The target is a metalloregulator, a transcription factor of the ArsR/SmtB family from Limnobacter sp.; the sequence shown may be only one domain of it.

Target sequence: MIETHLALKCLAALAHDVRLQIYRTLAVAGAEGKSPGQMVDSLRISGATLSFHLKELSNANLIDQRREGKQIFYTVNATQMDDLMEYLALNCRTG

Starting binder, a minibinder of 84 residues: SEEEELGEAVIEFLKAFAEEFSEEPKTSESYAELFAELGEKAMKLLEEKKDEMSPEIYEKLKSLIARLFATLEEIAEIFDKRAQ

Structure prediction before any mutation:
């Protein structure tokens, strides 16, 4: 289970329109994930903008990447999201 | 800049929201329901803090926080990982 400061970091990273769209897109894609090119096309943002926001999400450990040849694919870090959800459930119940 | 100001407002609000988490969400049986309830509580807290920020920042923060929790609700539904 994550600590309060990490939970706030995750929420702060998700509290941005572009990053919310990125995260949702990757969650829908599941284990296959999406490449930067696919996300640029679907989100209609520049590659530089995408790269910046992917780094912000990665710094919060909310997404992972894998390399397939010269291609990079991003996926959501389901464990981190589960930990965030558990944090919120436990801290909403105890006071 | 305005983006920096909004980002700071987001962080300050989330800290205040986390401190307000002293009540148990008694009716939540799933993470999707939890996020819907948290979204409602977040909107209430934000309205209480309306006078602590400019109208422009308030409206941007309100919209963003609403989208945050709505998206988390969708994510919880997608992550139908444990009950099914």
């Amino acid at each position: 289970m994550i600590e309060t400061h990490l939970a706030l970091k995750c929420l702060a990273a998700l509290a941005h329109d572009v990053r919310l769209q990125i995260y949702r897109t990757l969650a829908v894609a599941g284990a296959e994930g999406k490449s930067p090119g696919q996300m640029v096309d679907s989100l209609r943002i520049s590659g530089a903008t995408l790269s910046f926001h992917l780094k912000e999400l990665s710094n919060a450990n909310l997404i992972d990447q894998r390399r397939e040849g010269k291609q990079i694919f991003y996926t959501v870090n389901a464990t981190q999201m589960d930990d965030l959800m558990e944090y919120l459930a436990l801290n909403c119940r105890t006071g | 800049s305005e983006e920096e100001e909004l980002g700071e407002a987001v962080i300050e609000f989330l800290k205040a929201f986390a401190e307000e988490f002293s009540e148990e969400p008694k009716t939540s049986e799933s993470y999707a329901e939890l996020f819907a309830e948290l979204g409602e509580k977040a909107m209430k807290l934000l309205e209480e803090k309306k006078d602590e920020m400019s109208p422009e920042i308030y409206e941007k923060l309100k919209s963003l926080i609403a989208r945050l929790f709505a998206t988390l609700e969708e994510i919880a539904e997608i992550f139908d990982k444990r009950a099914q």

The structures and the binding effects described here are all computed; they are plausible, but none has been measured.

**Step 1: L68I**

Leu68 sits in the binder's third helix, where its side chain lay against the target's Leu14 and Leu20. The mutation L68I keeps the side chain apolar and the same size, but moves its branch next to the backbone. Computed binding went down, so Leu68 stayed. In the model, Ile68 still met the target's Leu20 but exchanged Leu14 for Ala15. A likely reason is shape: the branched side chain seems to fill the space beside Leu14 less well.

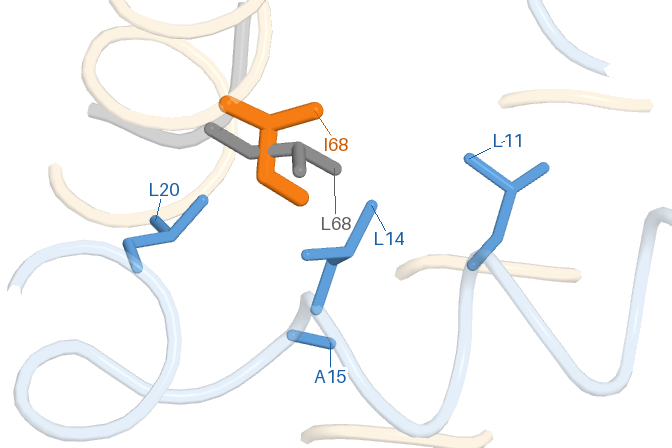
Close-up of L68I, with the old side chain in gray, the new one in orange and the target's Leu11, Leu14, Ala15 and Leu20 in blue. In every panel, a dashed line is a polar contact in that particular model; some don't hold up in repeat predictions, and the text doesn't count them.

**Step 2: A18I**

Ala18, in the binder's first helix, came only lightly near the target's Leu8. The mutation A18I puts a much larger apolar side chain there. The mutant was a better predicted binder than the best design so far and replaced it, so the steps that follow carry Ile18. The new side chain rested against the target's Leu11. The probable gain is buried apolar surface, which a methyl group was too small to supply.

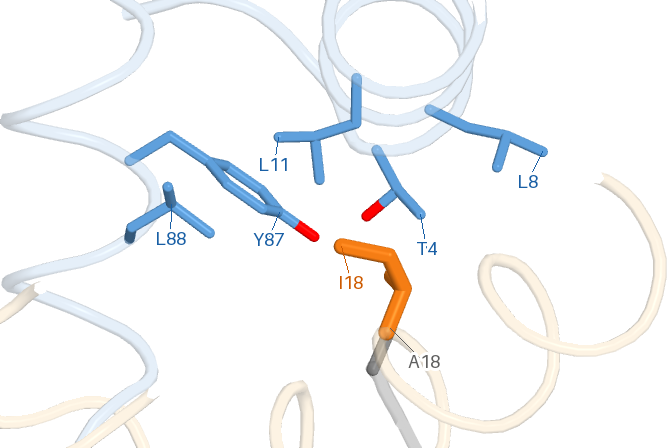
Close-up of A18I, with the target's Thr4, Leu8, Leu11, Tyr87 and Leu88.

**Step 3: L72M**

Leu72, in the binder's third helix, touched the target's Met81. L72M exchanges it for a longer, more flexible side chain that is still apolar. The score was essentially unchanged, and Leu72 was kept. Met72 held on to the target's Met81 and also reached Leu14. Since one apolar side chain replaced another of similar size, a neutral result is not surprising.

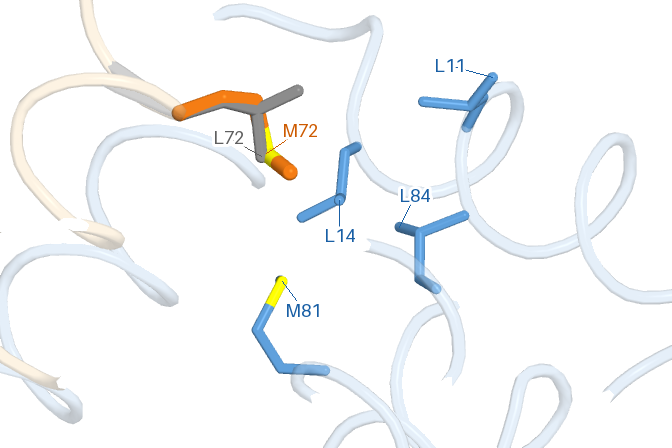
Close-up of L72M, with the target's Leu11, Leu14, Met81 and Leu84.

**Step 4: L34I**

In the binder's second helix, Leu34 lay against the target's Leu88, Ala89 and Cys92. L34I again moves the branch toward the backbone. This time the design ranked level with the best design so far, which was left as it was. Ile34 kept Ala89, lost Leu88 and Cys92, and gained the target's Arg93. The position appears to tolerate a change of apolar shape, unlike position 68.

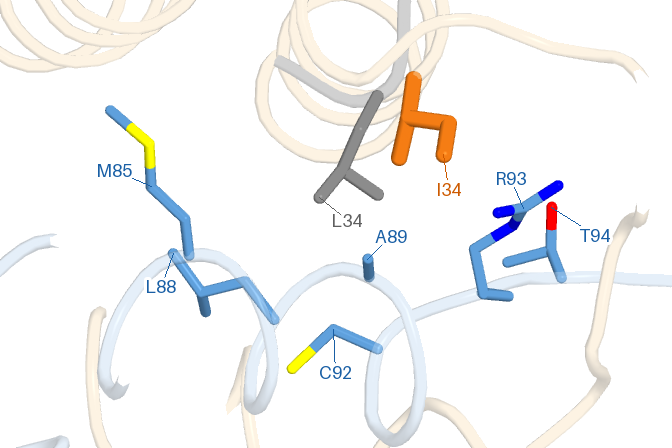
Close-up of L34I, with the target's Met85, Leu88, Ala89, Cys92, Arg93 and Thr94.

**Step 5: K15A and Y31M**

Two mutations came together. Lys15, in the binder's first helix, ran along the target's Leu8; K15A cuts it back to a methyl group. Tyr31, in the second helix, covered the target's Met85, Glu86 and Ala89; Y31M replaces the aromatic ring with a flexible apolar chain. The modelled interaction was no stronger and no weaker, and neither mutation was carried forward. Ala15 had little left to do at Leu8, and Met31 met only Met85. Either the lost contacts mattered little or the two effects cancelled; the pair cannot say which.

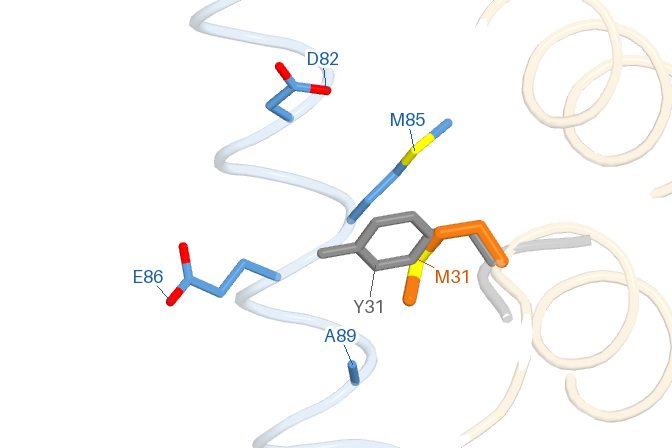
Close-up of Y31M, with the target's Asp82, Met85, Glu86 and Ala89.

**Step 6: K41R**

Lys41, near the end of the binder's second helix, had no lasting contact with the target. K41R keeps the positive charge but offers a larger group with more ways to hydrogen bond. Computed binding held steady, and Lys41 remained. Arg41 did find partners: its side chain hydrogen bonded to the backbone of the target's Cys92 and lay against Thr94. Such a bond may earn little overall, because a charged group must give up water to form it.

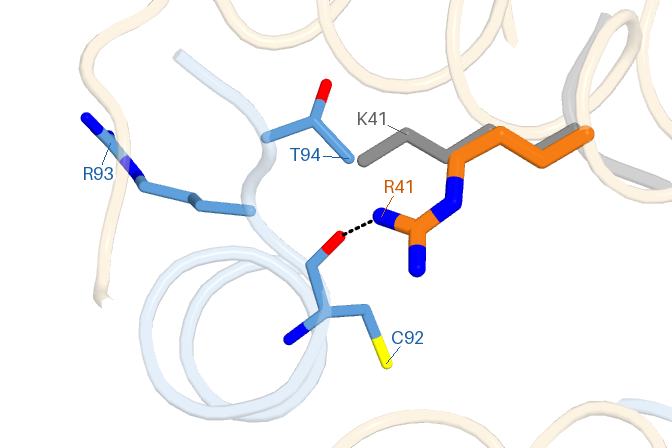
Close-up of K41R, with the target's Cys92, Arg93 and Thr94.

**Step 7: Y31R**

Tyr31 was still in place, in contact with the target's Met85, Glu86 and Ala89. Y31R trades its ring for a long, positively charged side chain. The result was a tie with the best design so far, and Tyr31 stayed. Arg31 formed a salt bridge with the target's Asp82 and kept its contact with Met85, while Glu86 and Ala89 were lost. The attraction between opposite charges probably made up for the lost aromatic surface.

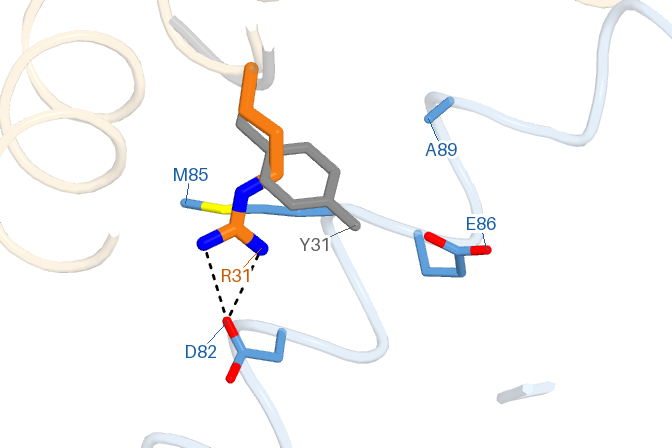
Close-up of Y31R, with the target's Asp82, Met85, Glu86 and Ala89.

**Step 8: R82W**

Arg82, close to the end of the binder's third helix, made only faint contact with the target's Ala27, Gly30 and Val76. R82W brings in the largest aromatic side chain. The prediction did not move, and Arg82 was retained. Trp82 settled against the target's Gly30 alone. Glycine has no side chain to offer, which may be why so large a ring brought no benefit.

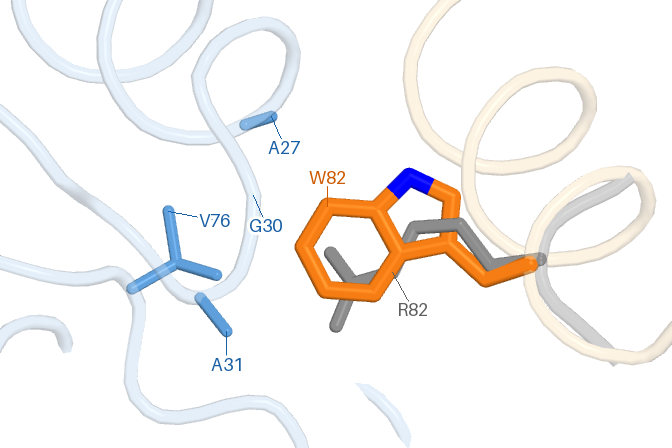
Close-up of R82W, with the target's Ala27, Gly30, Ala31 and Val76.

**Step 9: L14F and L72F**

Both mutations put a phenylalanine in place of a leucine. Leu14, in the binder's first helix, touched the target's Leu8, Leu11 and Ala12; Leu72, in the third, touched Met81. The double mutant scored below the best design so far and was set aside. Phe72 gathered many apolar neighbors on the target (Leu11, Leu14, Met81, Leu84 and Leu88), but Phe14 kept only Leu11. The rigid rings may be too bulky for this tightly shared space, though the pair does not show which one did the harm.

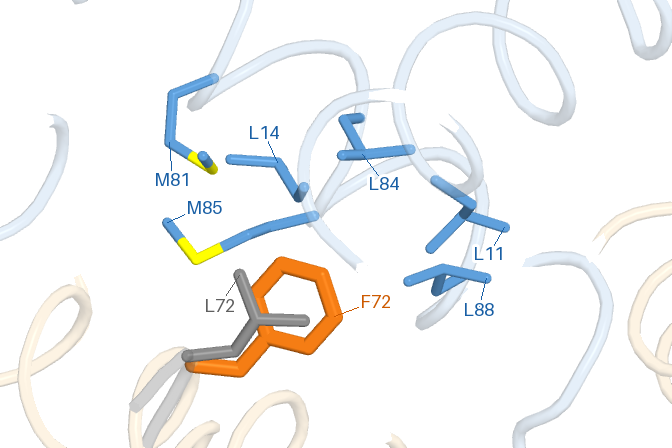
Close-up of L72F, with the target's Leu11, Leu14, Met81, Leu84, Met85 and Leu88.

**Step 10: E3A**

Glu3, at the start of the binder's first helix, only grazed the target's His16. E3A removes its charge and most of its length. The design was neither a better nor a poorer predicted binder, and Glu3 was kept. Ala3 had no lasting contact with the target. The simplest reading is that so slight a contact contributed little.

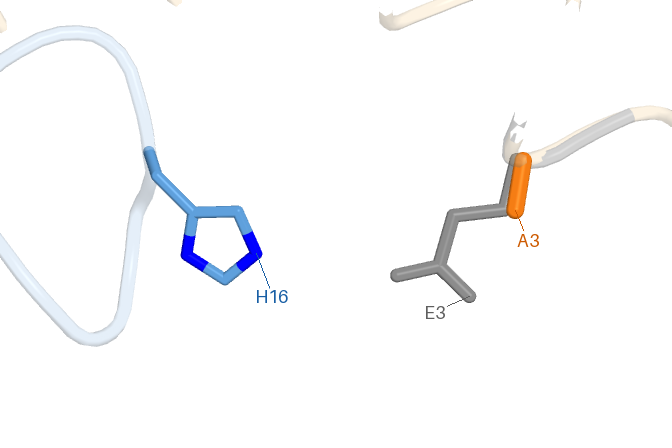
Close-up of E3A, with the target's His16.

**Step 11: L64Q and L68H**

Two neighboring leucines of the binder's third helix changed together. Leu64 lay against the target's Ala15 and His16, and Leu68 against Leu14 and Leu20. L64Q and L68H make both positions polar. Computed binding fell sharply, and both leucines stayed. Gln64 came only loosely near the target's Asp17. His68 hydrogen bonded to Asp17 and touched Ala15, His16 and Leu20, but lost Leu14. Polar groups in a largely apolar patch are the likely cause, with the share of each unknown.

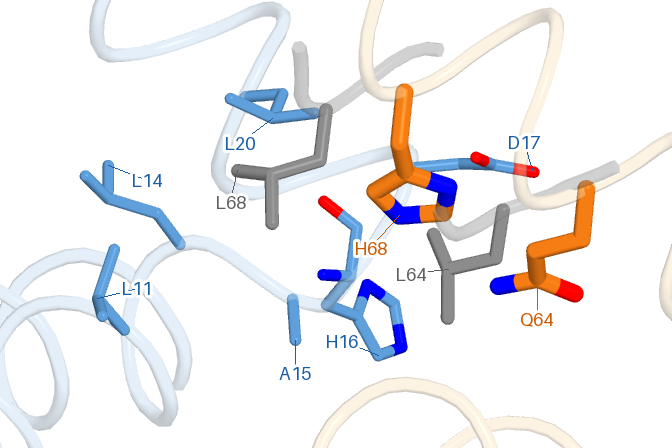
Close-up of L64Q and L68H, with the target's Leu11, Leu14, Ala15, His16, Asp17 and Leu20.

**Step 12: L64A and L68Y**

The same two leucines changed again, with the same starting contacts. L64A shrinks one side chain, and L68Y replaces the other with an aromatic ring bearing a hydroxyl group. This pair came out even with the best design so far and was not carried forward. Ala64 lost its hold on the target. Tyr68 kept Leu14 and Leu20, added Ala15, and its side chain hydrogen bonded to the backbone of the target's Leu11. The larger residue may have compensated for the smaller one.

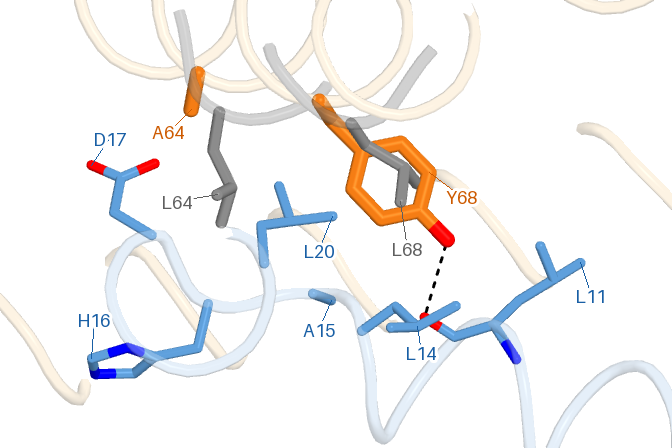
Close-up of L64A and L68Y, with the target's Leu11, Leu14, Ala15, His16, Asp17 and Leu20.

**Step 13: F35Y and E74R**

Phe35, in the binder's second helix, lay against the target's Met85 and Leu88; F35Y adds a hydroxyl group to its ring. Glu74, in the third helix, held a salt bridge with the target's Arg24; E74R reverses its charge. The modelled interaction became weaker, and both original residues were kept. Tyr35 still touched Met85 and Leu88, whereas Arg74 had no steady partner. Repulsion between two positive charges is a reasonable suspect, but the hydroxyl group was not tested separately.

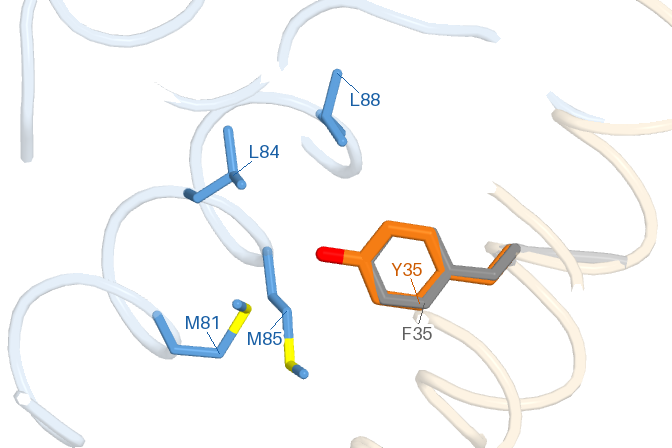
Close-up of F35Y, with the target's Met81, Leu84, Met85 and Leu88.

**Step 14: L64Y and R82M**

Leu64 was again in contact with the target's Ala15 and His16, and Arg82 was lightly placed near Ala27, Gly30 and Val76. L64Y introduces a large aromatic ring, and R82M removes a charge. The pair ranked far lower than the best design so far, which stood. Tyr64 moved to the target's Asp17, giving up Ala15 and His16, and Met82 made no lasting contact. The binder's Leu68 also lost Leu20. The ring may be too large for the site that Leu64 fills, although two mutations were in play.

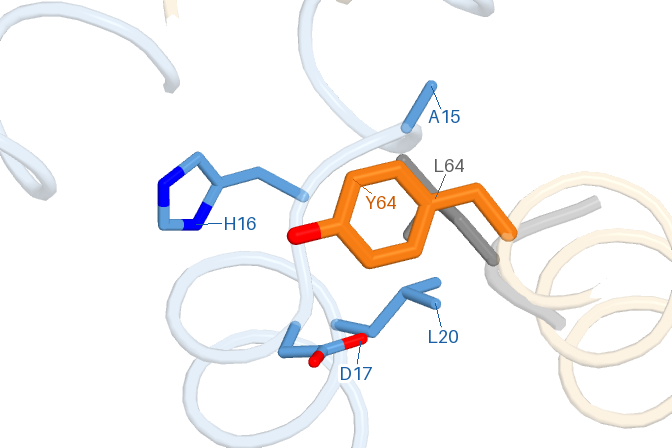
Close-up of L64Y, with the target's Ala15, His16, Asp17 and Leu20.

**Step 15: F35L and L72W**

Here F35L trims the ring that touched the target's Met85 and Leu88, while L72W enlarges the side chain that met Met81. The double mutant was a poorer predicted binder, and neither change was kept. Leu35 held only Met85. Trp72 touched Leu11, Leu14, Met81, Leu84, Met85 and Leu88 of the target, yet the binder's Leu38 lost Cys92 and its Leu64 lost His16. More contacts at one residue did not mean a better interface; the bulky ring may have disturbed its surroundings.

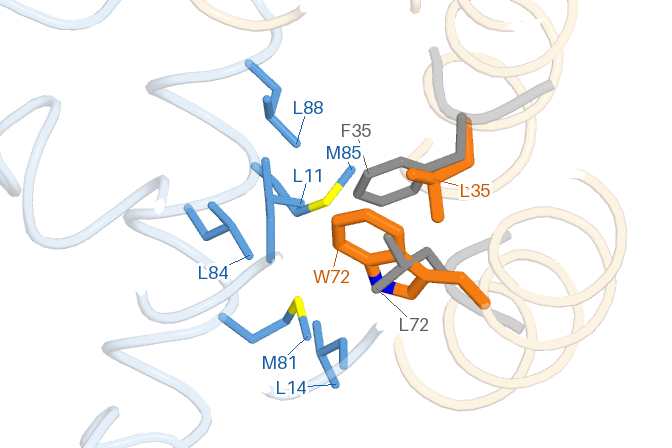
Close-up of F35L and L72W, with the target's Leu11, Leu14, Met81, Leu84, Met85 and Leu88.

**Step 16: L14V**

Leu14 of the binder touched the target's Leu8, Leu11 and Ala12. L14V, made alone, shortens it while keeping it apolar. Computed binding dropped, and Leu14 remained. Val14 still reached Leu8 and Leu11 but no longer Ala12. The shorter side chain probably leaves part of the space unfilled.

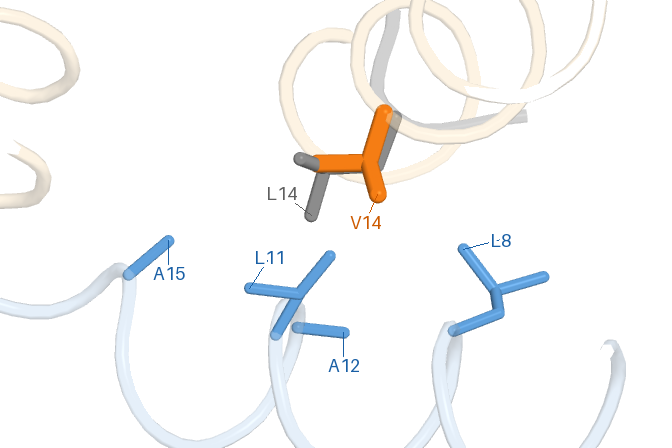
Close-up of L14V, with the target's Leu8, Leu11, Ala12 and Ala15.

**Step 17: S22L and F35M**

Ser22, in the binder's first helix, was only marginally in contact with the target's Asn91; S22L gives it a sizeable apolar side chain. F35M replaces the ring beside Met85 and Leu88 with a flexible chain. The pair scored above the best design so far and took its place, so Leu22 and Met35 were both carried forward. Leu22 now lay against Asn91, and Met35 kept Leu88 but not Met85. Added apolar surface at position 22 may have helped, but the two contributions cannot be separated.

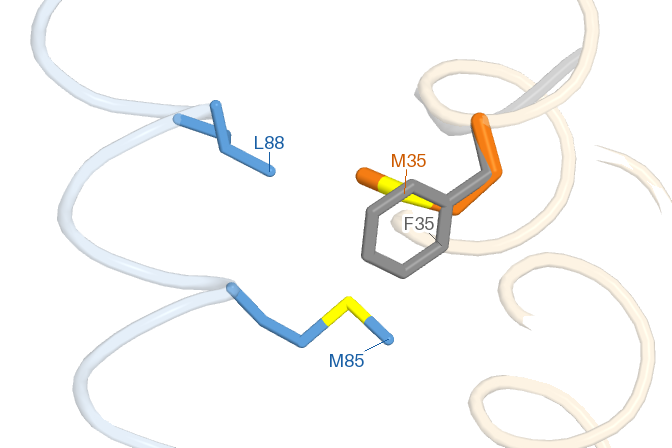
Close-up of F35M, with the target's Met85 and Leu88.

**Step 18: L34K**

Leu34 was in contact with the target's Leu88 and Ala89. L34K places a positive charge at the end of a long chain there. The design ranked lower, and Leu34 was kept. Lys34 touched only Ala89, and the binder's Phe21, Leu22 and Lys26 each lost a contact too. Ile34 had also lost Leu88 without a penalty, so the charge in apolar surroundings is the likelier problem.

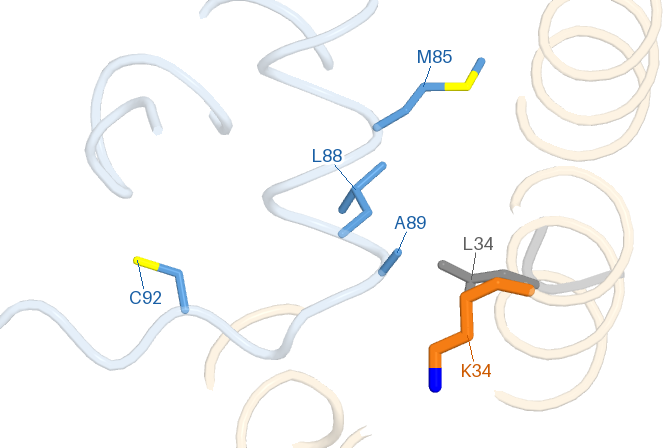
Close-up of L34K, with the target's Met85, Leu88, Ala89 and Cys92.

**The overall best design**

The best design overall is the one from step 17. It differs from the start by A18I, S22L and F35M, and is a better predicted binder than the start.

Final binder: SEEEELGEAVIEFLKAFIEEFLEEPKTSESYAELMAELGEKAMKLLEEKKDEMSPEIYEKLKSLIARLFATLEEIAEIFDKRAQ

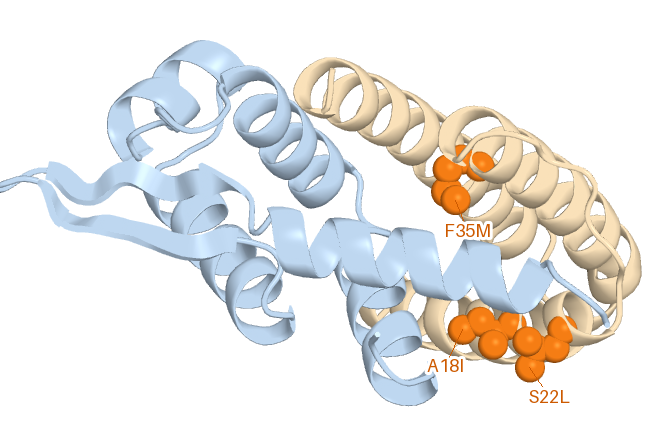
The whole final complex, with the target in pale blue, the binder in pale orange and the side chains that differ from the start as orange spheres.

**What this target wants from a binder**

The predictions favor a binder with a mostly apolar face that meets two parts of the target: the stretch from Leu8 to Leu20, and the helix from Met81 to Cys92. In the binder's first helix, position 14 wants leucine; valine did worse alone, and phenylalanine did worse as part of a pair. Position 18 rewards a large apolar side chain, and leucine at 22 looks promising, though it was tested only alongside F35M.

In the second helix, position 34 accepts leucine or isoleucine but not lysine. Methionine at 35 belongs to the best pair, while tyrosine and leucine there appeared only in pairs that lost. Position 31 is forgiving.

In the third helix, leucine suits 68 better than isoleucine, and tyrosine was tolerated there together with L64A. Leucine remains the safest choice at 64, since the polar pair and the pair with tyrosine at 64 both fell far. Position 72 takes leucine or methionine, and large rings there came only with losses. Charges should match: Arg67 faces the target's Asp17 and Glu74 faces its Arg24, though Arg67 was never varied and Glu74 only within a pair.

What to avoid, then, is polarity or charge within the apolar face, and bulky rings added merely to collect contacts. Changes at the edges, at positions 3, 41 and 82, offered no predicted gain.